Designing a minibinder against the heme-degrading monooxygenase HmoA

The surface of HmoA that this binder covered combined a helical stretch, rich in glutamates, arginines and histidines, with the strands of a neighbouring sheet. HmoA is a heme-degrading monooxygenase from Actinomycetes, and the binder was a helical protein of 78 residues. All structures and binding effects described here were computed, not measured.

Target sequence: MTRPNAFRVTLRMQVHPGRGADFERAWYDGASVITGRPANLGQWLSASAEEPDIYYIVSDWTDEDSFRTYEQSEEHLEHRSKLHPYRLSGSMTTMHVRYAMTGAASLTAAGS

Starting binder: MSKYSPEAQEIMREAQRLLNSGQPIDRSLVFYYFHQLKKLGVDVESLRQALAASASNREKERAFLERAKRVIARLAGA

Backbone model:
């Protein structure tokens, strides 16, 4: 769950054509590496709706230092090594979440 | 004549190409390359630690990437 002042990391990754399904599986298989970190608030893998072979990996952290510790950890670098064969290019954008709100659809789903 | 294995040299060349491409690049990719070099027996730990200590914001990230270019070039020329 995202909160105000969360540190958000967005990785835009171009995957080799035809390799998207394998990339998604490799990412999913290593997902607990990230969500197992005490400071991780959540993560998402999304396929771009506009650009073929483009994925966005978003992860939210309680603070930047916690992400930077994870970033340099052997667990992260081994996870990255399993994704690297699929990578054609990539870039990272980081940000501080200023406002966070829960939408009605999420409240209804949680209340069901 | 390089003292590094052909595999390590290829990693260094790949890293140089990407870092010098002018394309956006994430700093975690640099740490990934150092991790790969370490697995191949290249002594990179003090360089990695120095690079890791230098970054926490936009200006430091640009400086980090410029320093990474120089470090990788030195390794590739050794």
């Amino acid at each position: 769950m995202t909160r105000p002042n969360a540190f958000r990391v967005t990785l835009r990754m171009q995957v080799h054509p035809g390799r998207g399904a394998d990339f998604e599986r490799a990412w999913y298989d290593g997902a607990s590496v990230i969500t197992g970190r005490p400071a991780n608030l959540g993560q998402w893998l999304s396929a771009s709706a506009e650009e073929p072979d483009i994925y966005y990996i978003v992860s939210d952290w309680t603070d930047e230092d916690s992400f930077r510790t994870y970033e340099q950890s052997e667990e992260h670098l081994e996870h990255r090594s399993k994704l690297h064969p699929y990578r054609l290019s990539g870039s990272m954008t980081t940000m501080h979440v200023r406002y966070a709100m829960t939408g009605a659809a999420s409240l209804t789903a949680a209340g069901s | 004549m390089s003292k590094y294995s052909p595999e390590a040299q290829e990693i260094m060349r790949e890293a140089q190409r990407l870092l010098n491409s002018g394309q956006p690049i994430d700093r975690s990719l640099v740490f990934y390359y150092f991790h790969q070099l370490k697995k191949l027996g290249v002594d990179v730990e003090s360089l990695r630690q120095a690079l890791a200590a230098s970054a926490s914001n936009r200006e430091k990230e640009r400086a980090f990437l410029e320093r990474a270019k120089r470090v990788i070039a030195r390794l590739a020329g050794a």

At the start, the binder's second helix supplied most of the interface. Its R27, S28 and F31 gathered around target E71, its Y32 lay against target R80, S81 and H84, and its H35, K38 and K39 faced the patch formed by target E74, L77 and E78. In the loop before that helix, binder D26 formed a salt bridge with target R80. Each variant was made from the best design so far, the incumbent, and compared with it. Edits always refer to binder residues.

The variant R27->K/H35->I/E61->D was predicted to weaken binding. Binder R27 had paired with target E71, and binder H35 had touched target L77 while hydrogen bonding to E78. Binder E61, in the fourth helix, had no stable partner on the target. The variant could not be placed reliably, so its contacts were unknown. Isoleucine cannot reproduce the histidine's hydrogen bond, which may have mattered, but the edits could not be separated.

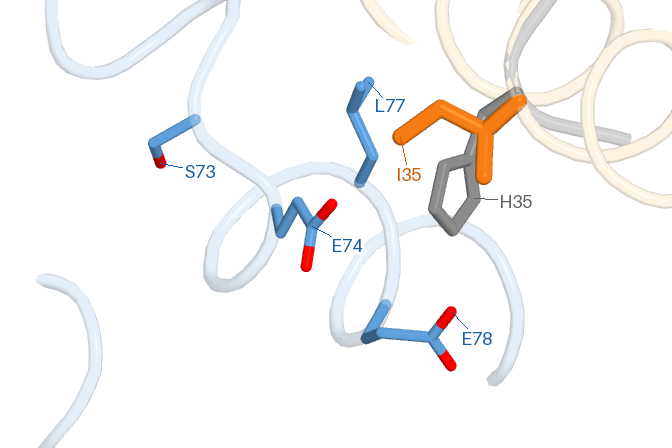
H35->I is shown near target E74, L77 and E78 with the variant laid onto the earlier pose, the old side chain in gray, the new one in orange and target residues in blue. Only one of the repeated predictions is pictured each time, with dashes for its possible hydrogen bonds; the text counts only contacts that most of the models share.

On its own, F31->R was expected to reduce affinity. The phenylalanine, in the second helix, had rested against target E71 and Q72. An arginine might seem a natural partner for that glutamate, yet no dependable binding geometry emerged. A flat ring covering those side chains was probably worth more than a possible salt bridge.

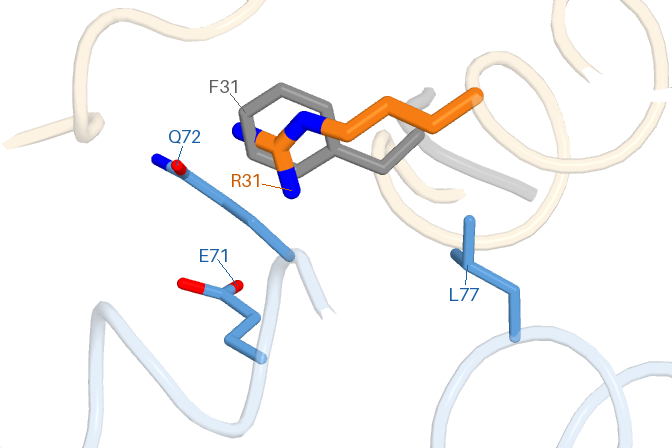
F31->R is shown beside target E71, Q72 and L77.

Next came I25->V/F31->N, which was predicted to weaken binding. Binder I25, in the loop, had only grazed target R87, G90 and S91, while F31 had made firmer contact. The variant's position on the target was uncertain. Loss of the ring would fit the preceding result, although the shorter valine may also have contributed.

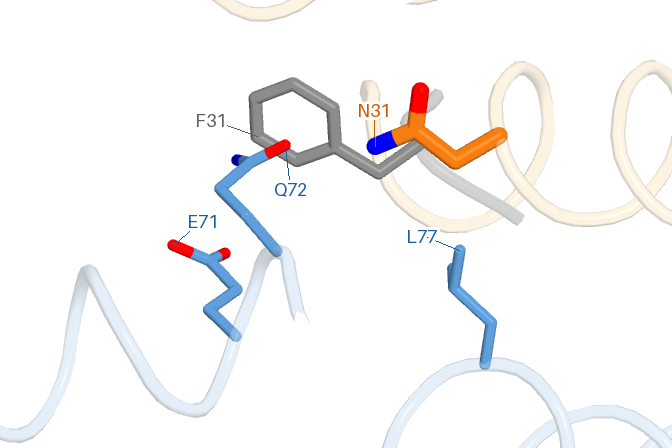
F31->N appears with target E71, Q72 and L77.

The single edit H35->R was predicted to strengthen binding greatly. Where histidine had offered a hydrogen bond to target E78, arginine formed salt bridges with target E74 and E78 and still lay against L77. Its long, positively charged side chain seemed well suited to a leucine flanked by acids. Elsewhere, binder P24 gained a backbone hydrogen bond with target M92, binder A55 settled against target R68, and binder S56 hydrogen bonded to target E64. Binder K39 lost its bridge to target E78, and binder D26 left target L11. This variant became the incumbent.

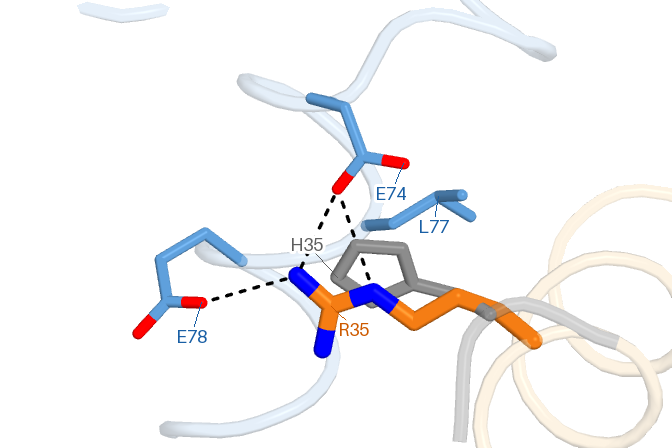
H35->R is shown with target E74, L77 and E78.

With S46->P, affinity was expected to fall sharply. The serine sat in the third helix with no lasting target contact, and the variant gave no reliable complex, so contacts did not explain the result. Proline lacks the backbone NH that a helix uses for hydrogen bonding, and it may have distorted the binder itself.

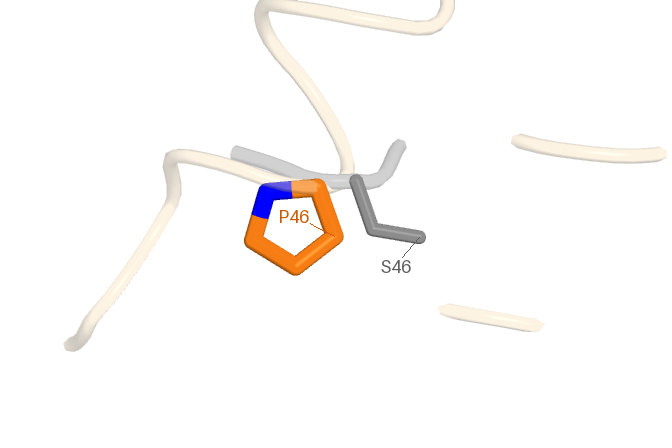
S46->P is shown with no target residue close enough to be drawn.

The combination L29->M/Y32->N/Y33->R, all in the second helix, was predicted to weaken binding severely. In the incumbent, L29 had leaned on target R87, Y32 had covered target R80, S81 and H84, and Y33 had brushed target H84. The new contacts could not be established. Removing neighbouring aromatic rings plausibly stripped away useful surface, but no edit could be singled out.

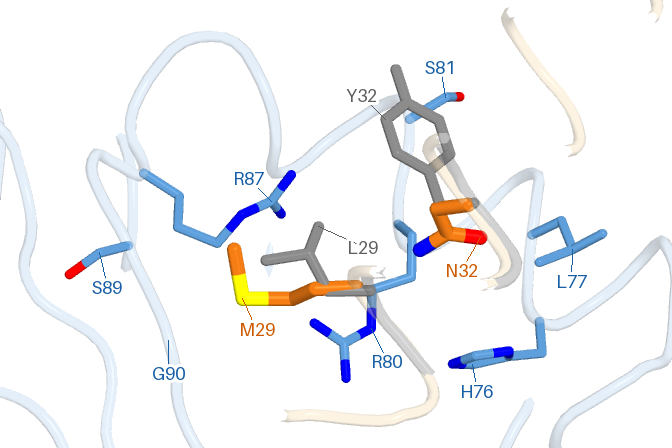
L29->M/Y32->N is overlaid on the earlier pose near target L77, R80, S81 and R87.

The edits I25->E/D26->E/R48->Q were expected to reduce affinity substantially. In the binder's loop, E25 traded a faint contact with target M92 for a salt bridge to target R87. Binder E26 kept the aspartate's contacts with target R80, S91 and M92 and also reached L11. However, the backbone hydrogen bond from binder P24 to target M92 disappeared, as did the light contact between position 48, in the third helix, and target Q72. The backbone pairing may have been worth more than the added side chain contacts.

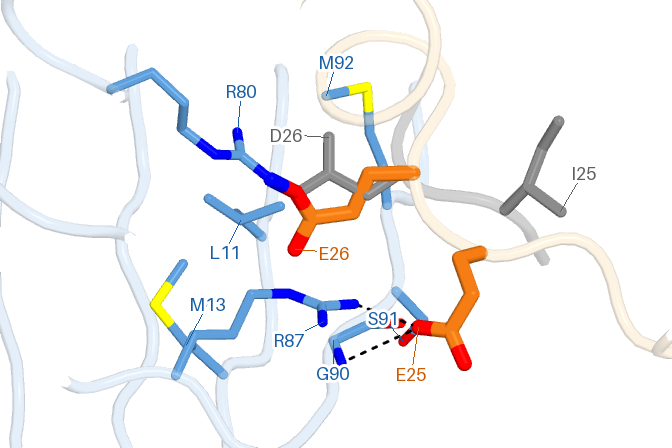
I25->E/D26->E is shown among target L11, R80, R87, S91 and M92.

For M12->L/L29->G, the prediction was much weaker binding. Binder M12, in the first helix, had made no consistent target contact, whereas binder L29 had rested on target R87. No trustworthy arrangement was found for the variant. Glycine removes the side chain and tends to destabilize helices, a likely cost here, though an effect of the other edit on the fold remained possible.

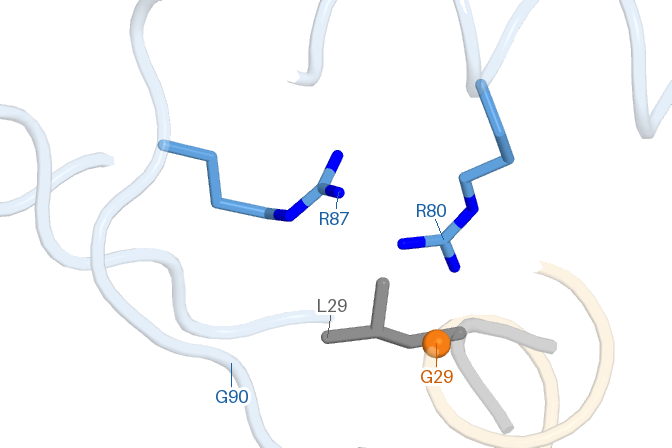
L29->G is laid onto the earlier pose beside target R80, R87 and G90.

The pair I25->L/R27->E was expected to reduce affinity greatly. Binder I25 had only skimmed target M92. Binder R27, early in the second helix, had bridged to target E71 while sitting close to the like charge of target R68. Reversing its charge could have relieved that repulsion, but would also have set an acid against target E71. That explanation stayed tentative because the variant's placement was unresolved.

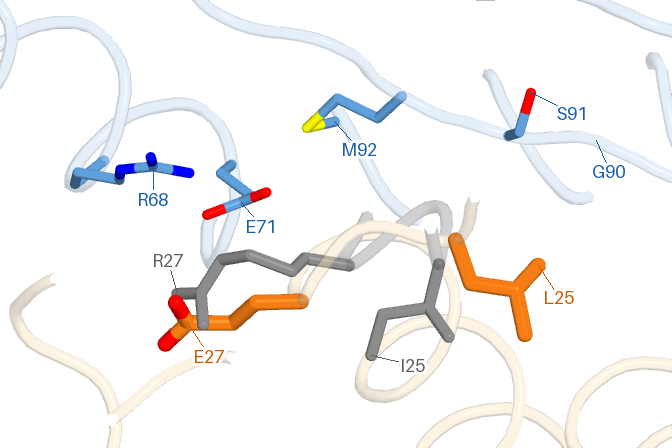
I25->L/R27->E is superimposed on the earlier pose with target R68, E71 and M92.

Binding was predicted to weaken markedly with L18->F/Q23->H/R48->A. The original residues had made only glancing contacts: L18 in the first helix with target G90, Q23 in the loop with target S91, and R48 with target Q72. The variant had no well-defined position on the target, and such light contacts did not explain so large a loss.

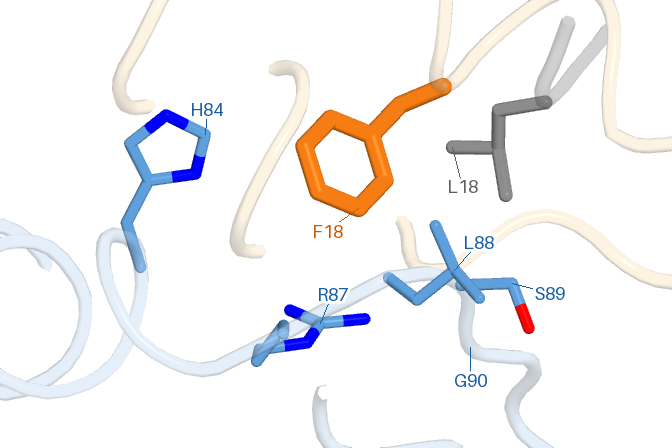
L18->F is shown near target H84, R87 and G90.

The small edit A55->G was expected to reduce affinity by a wide margin. The alanine, in the loop after the third helix, had nestled against target R68, while glycine only just reached target E64 and R68. The methyl group probably mattered as a contact, and glycine's extra flexibility may also have made the loop costlier to hold in place.

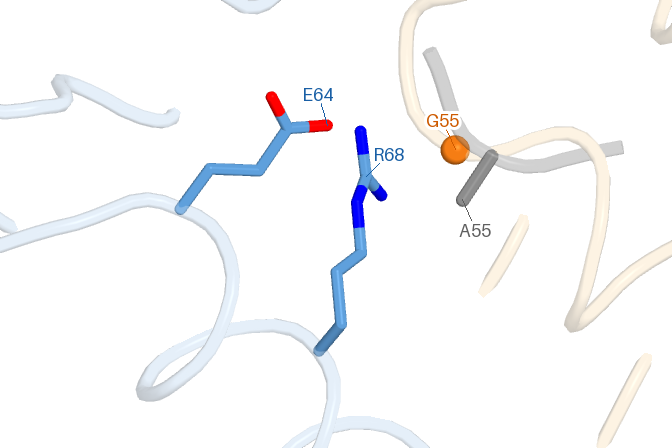
A55->G appears beside target E64 and R68.

Together, L18->Y/L29->D were predicted to strengthen binding. Binder L29 had simply leaned on target R87, but aspartate formed salt bridges with target R80 and R87, giving this basic patch a complementary charge. Binder Y18 turned a marginal contact with target G90 into a hydrogen bond to its backbone. The backbone bond with target M92 moved from binder P24 to I25, binder F31 gained contact with target L77, and binder S28 lost its hydrogen bonding to target E71. This comparison alone could not divide the credit. Both edits joined R35 in the new incumbent.

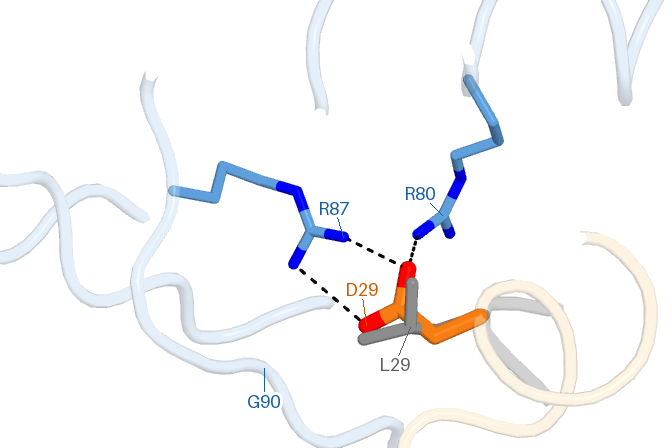
L29->D is shown with target R80, R87 and G90.

The variant I25->F/R58->P/A76->L was expected to enhance affinity. Binder F25 kept the backbone hydrogen bond that isoleucine had made with target M92. Positions 58 and 76, in the fourth helix, had no persistent target contact before or after. Binder D26 gained a salt bridge to target R87 while losing contact with M92, and binder S28 came to rest against target R80. The loop may have seated better, or the fourth helix may have supported the fold differently, but the contacts did not identify the responsible edit. All three were carried forward in the incumbent.

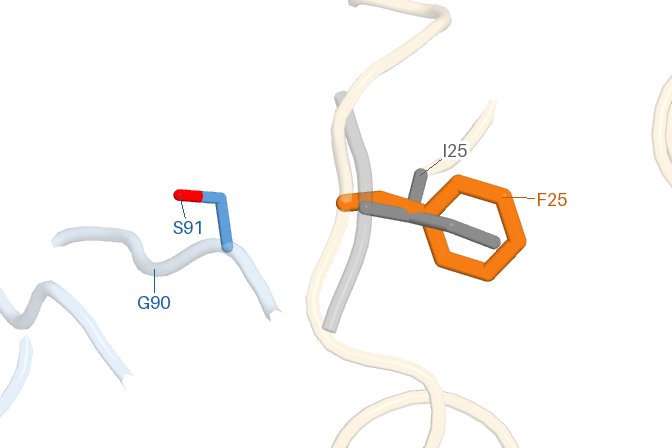
I25->F is shown next to target G90 and S91.

Introducing F25->E/R27->Y/D29->Y was predicted to weaken binding drastically. Binder R27 had bridged to target E71, binder D29 to target R80 and R87, and binder F25 had paired with the backbone of target M92. The variant could not be positioned with confidence. Neutral tyrosines cannot form those salt bridges, so lost charge complementarity was a reasonable explanation.

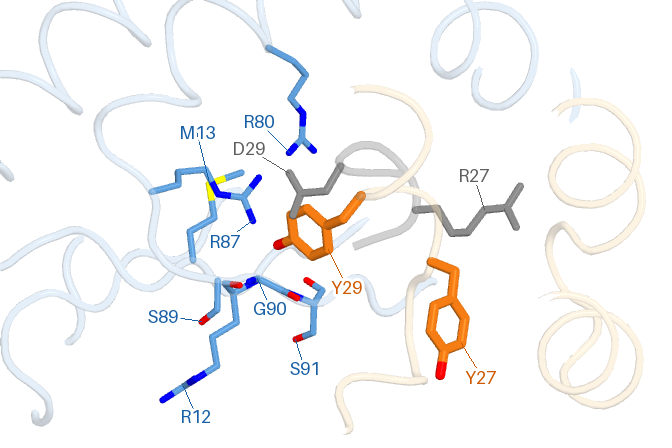
R27->Y/D29->Y is laid onto the earlier pose near target M13, R80, R87 and S91.

Affinity was expected to drop steeply with P24->Y/D26->L/S56->Q, all in loops. Binder Y24 improved on proline's faint contacts by touching target S91 and hydrogen bonding to the backbone of M92. Binder L26 lay against target L11, G90, S91 and M92, but lacked the aspartate's bridges to target R80 and R87 and its backbone bond with G90. Binder Q56 kept a hydrogen bond to target E64 and lost the one to R68, and binder Y18 lost its bond to target G90. The added packing apparently did not repay the polar interactions given up.

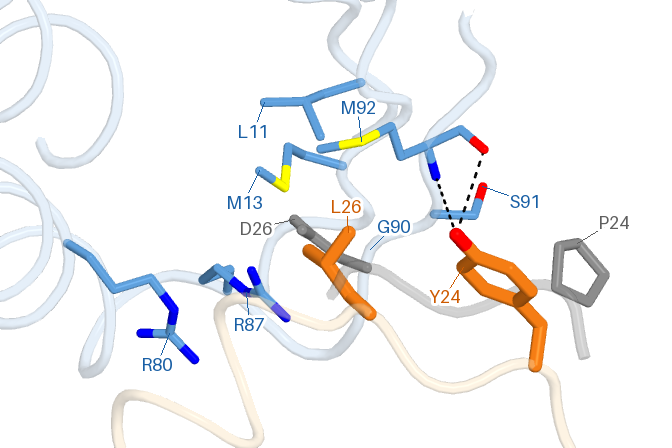
P24->Y/D26->L appears among target L11, R80, R87, G90, S91 and M92.

The pair E14->S/R35->N was predicted to weaken binding. Binder E14, in the first helix, had hydrogen bonded to target H84, and serine made no stable contact in its place. Binder N35 still touched target L77 but, being short and neutral, formed no salt bridges with target E74 and E78. Binder F31 also lost contact with target L77. Either edit could have contributed.

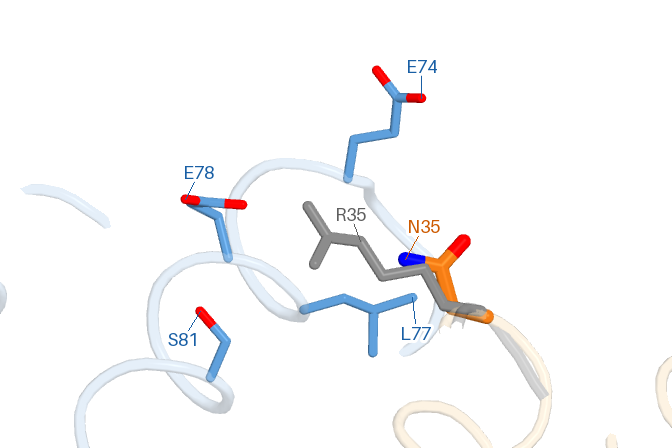
R35->N is shown with target E74, L77, E78 and S81.

With P24->Q/Y32->T, the expectation was greatly reduced affinity. Binder Q24 gained a hydrogen bond to the backbone of target M92, and binder T32 still met target S81 and H84, as tyrosine had. Binder E14 lost its hydrogen bond to target H84. These modest changes explained the size of the loss poorly. Threonine covers less surface than tyrosine and is less comfortable in a helix, while removing proline may have loosened the loop.

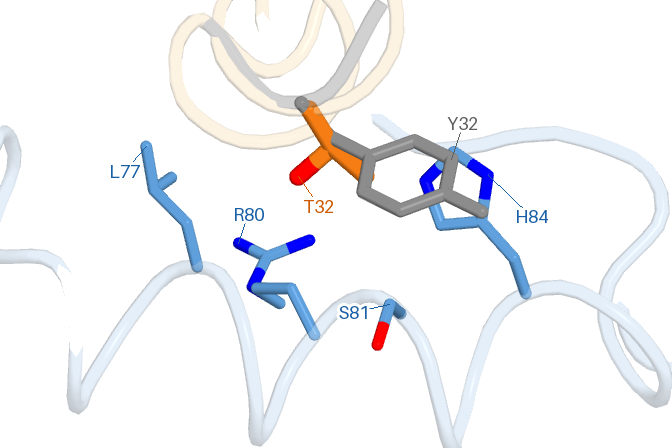
Y32->T is shown beside target L77, R80, S81 and H84.

The variant R35->N/A52->R was predicted to weaken binding greatly. Asparagine again kept the contact with target L77 and gave up the bridges to E74 and E78. In the third helix, binder R52 pressed against target Q72, which alanine had scarcely reached. That contact evidently did not compensate, and the bulky arginine may have carried a cost of its own.

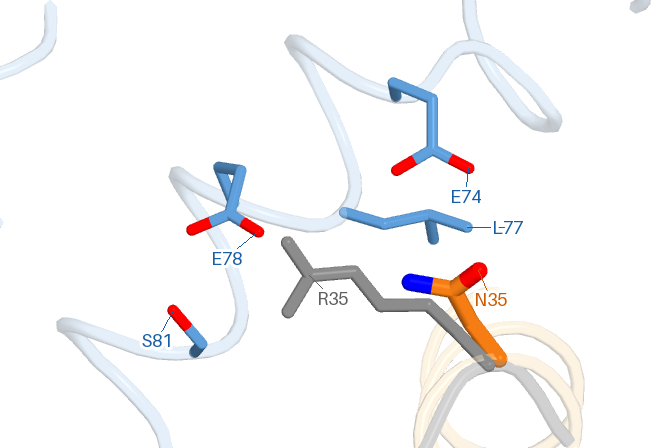
R35->N appears near target E74, L77, E78 and S81.

The single edit Y18->A was expected to leave affinity about unchanged. The tyrosine's hydrogen bond to target G90 vanished, and alanine found no lasting partner. Binder D26 lost its backbone bond with target G90 and binder F31 left target L77, while binder P24 regained backbone pairing with target M92. The tyrosine thus looked dispensable, suggesting that D29 had supplied most of their shared gain, although the shifted loop may have masked a loss. The incumbent was kept, with Y18.

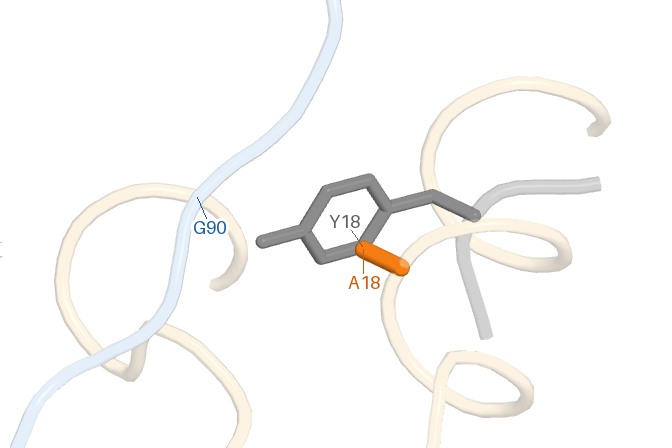
Y18->A is shown next to target G90.

The best design overall carried L18->Y/I25->F/L29->D/H35->R/R58->P/A76->L and was predicted to bind far more strongly than the starting binder.

Final binder: MSKYSPEAQEIMREAQRYLNSGQPFDRSDVFYYFRQLKKLGVDVESLRQALAASASNPEKERAFLERAKRVIARLLGA

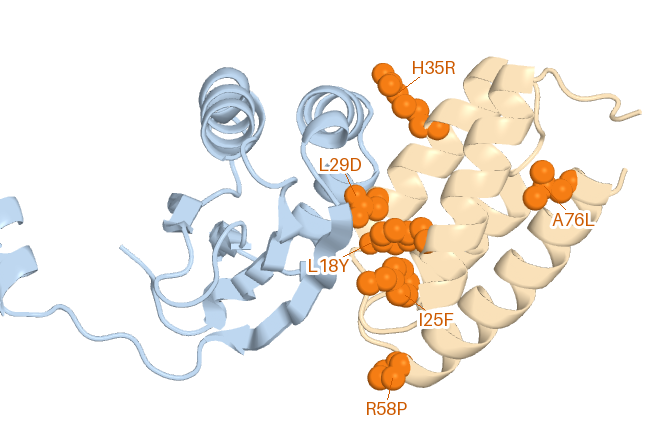
The whole final complex is shown with the target in pale blue, the binder in pale orange and the side chains that differ from the start as orange spheres.

Overall, the predictions favored a binder that matched the target's charges patch by patch. The clearest preference was arginine at binder position 35, long enough to lie on target L77 and pair with E74 and E78. The basic patch at target R80 and R87 was best served by aspartates at binder positions 26 and 29, and target E71 by arginine at binder position 27, although that evidence came from combined edits.

Between those charges, the predictions favored aromatic rings, with binder F31 over target E71, Q72 and L77 and, less certainly, binder Y32 over target S81 and H84. At the edges, the better designs paired the backbone of binder position 24 or 25 with target M92, and kept binder A55 and S56 against target R68 and E64. Binder position 18 accepted either tyrosine or alanine, and binder F25, P58 and L76 were supported only as a group.

The predictions argued against proline at binder position 46, glycine at 55 and arginine at 31, and against combinations that removed the central rings or neutralized or reversed the paired charges. Extra contacts at the rim did not make up for those central losses in the computed affinity.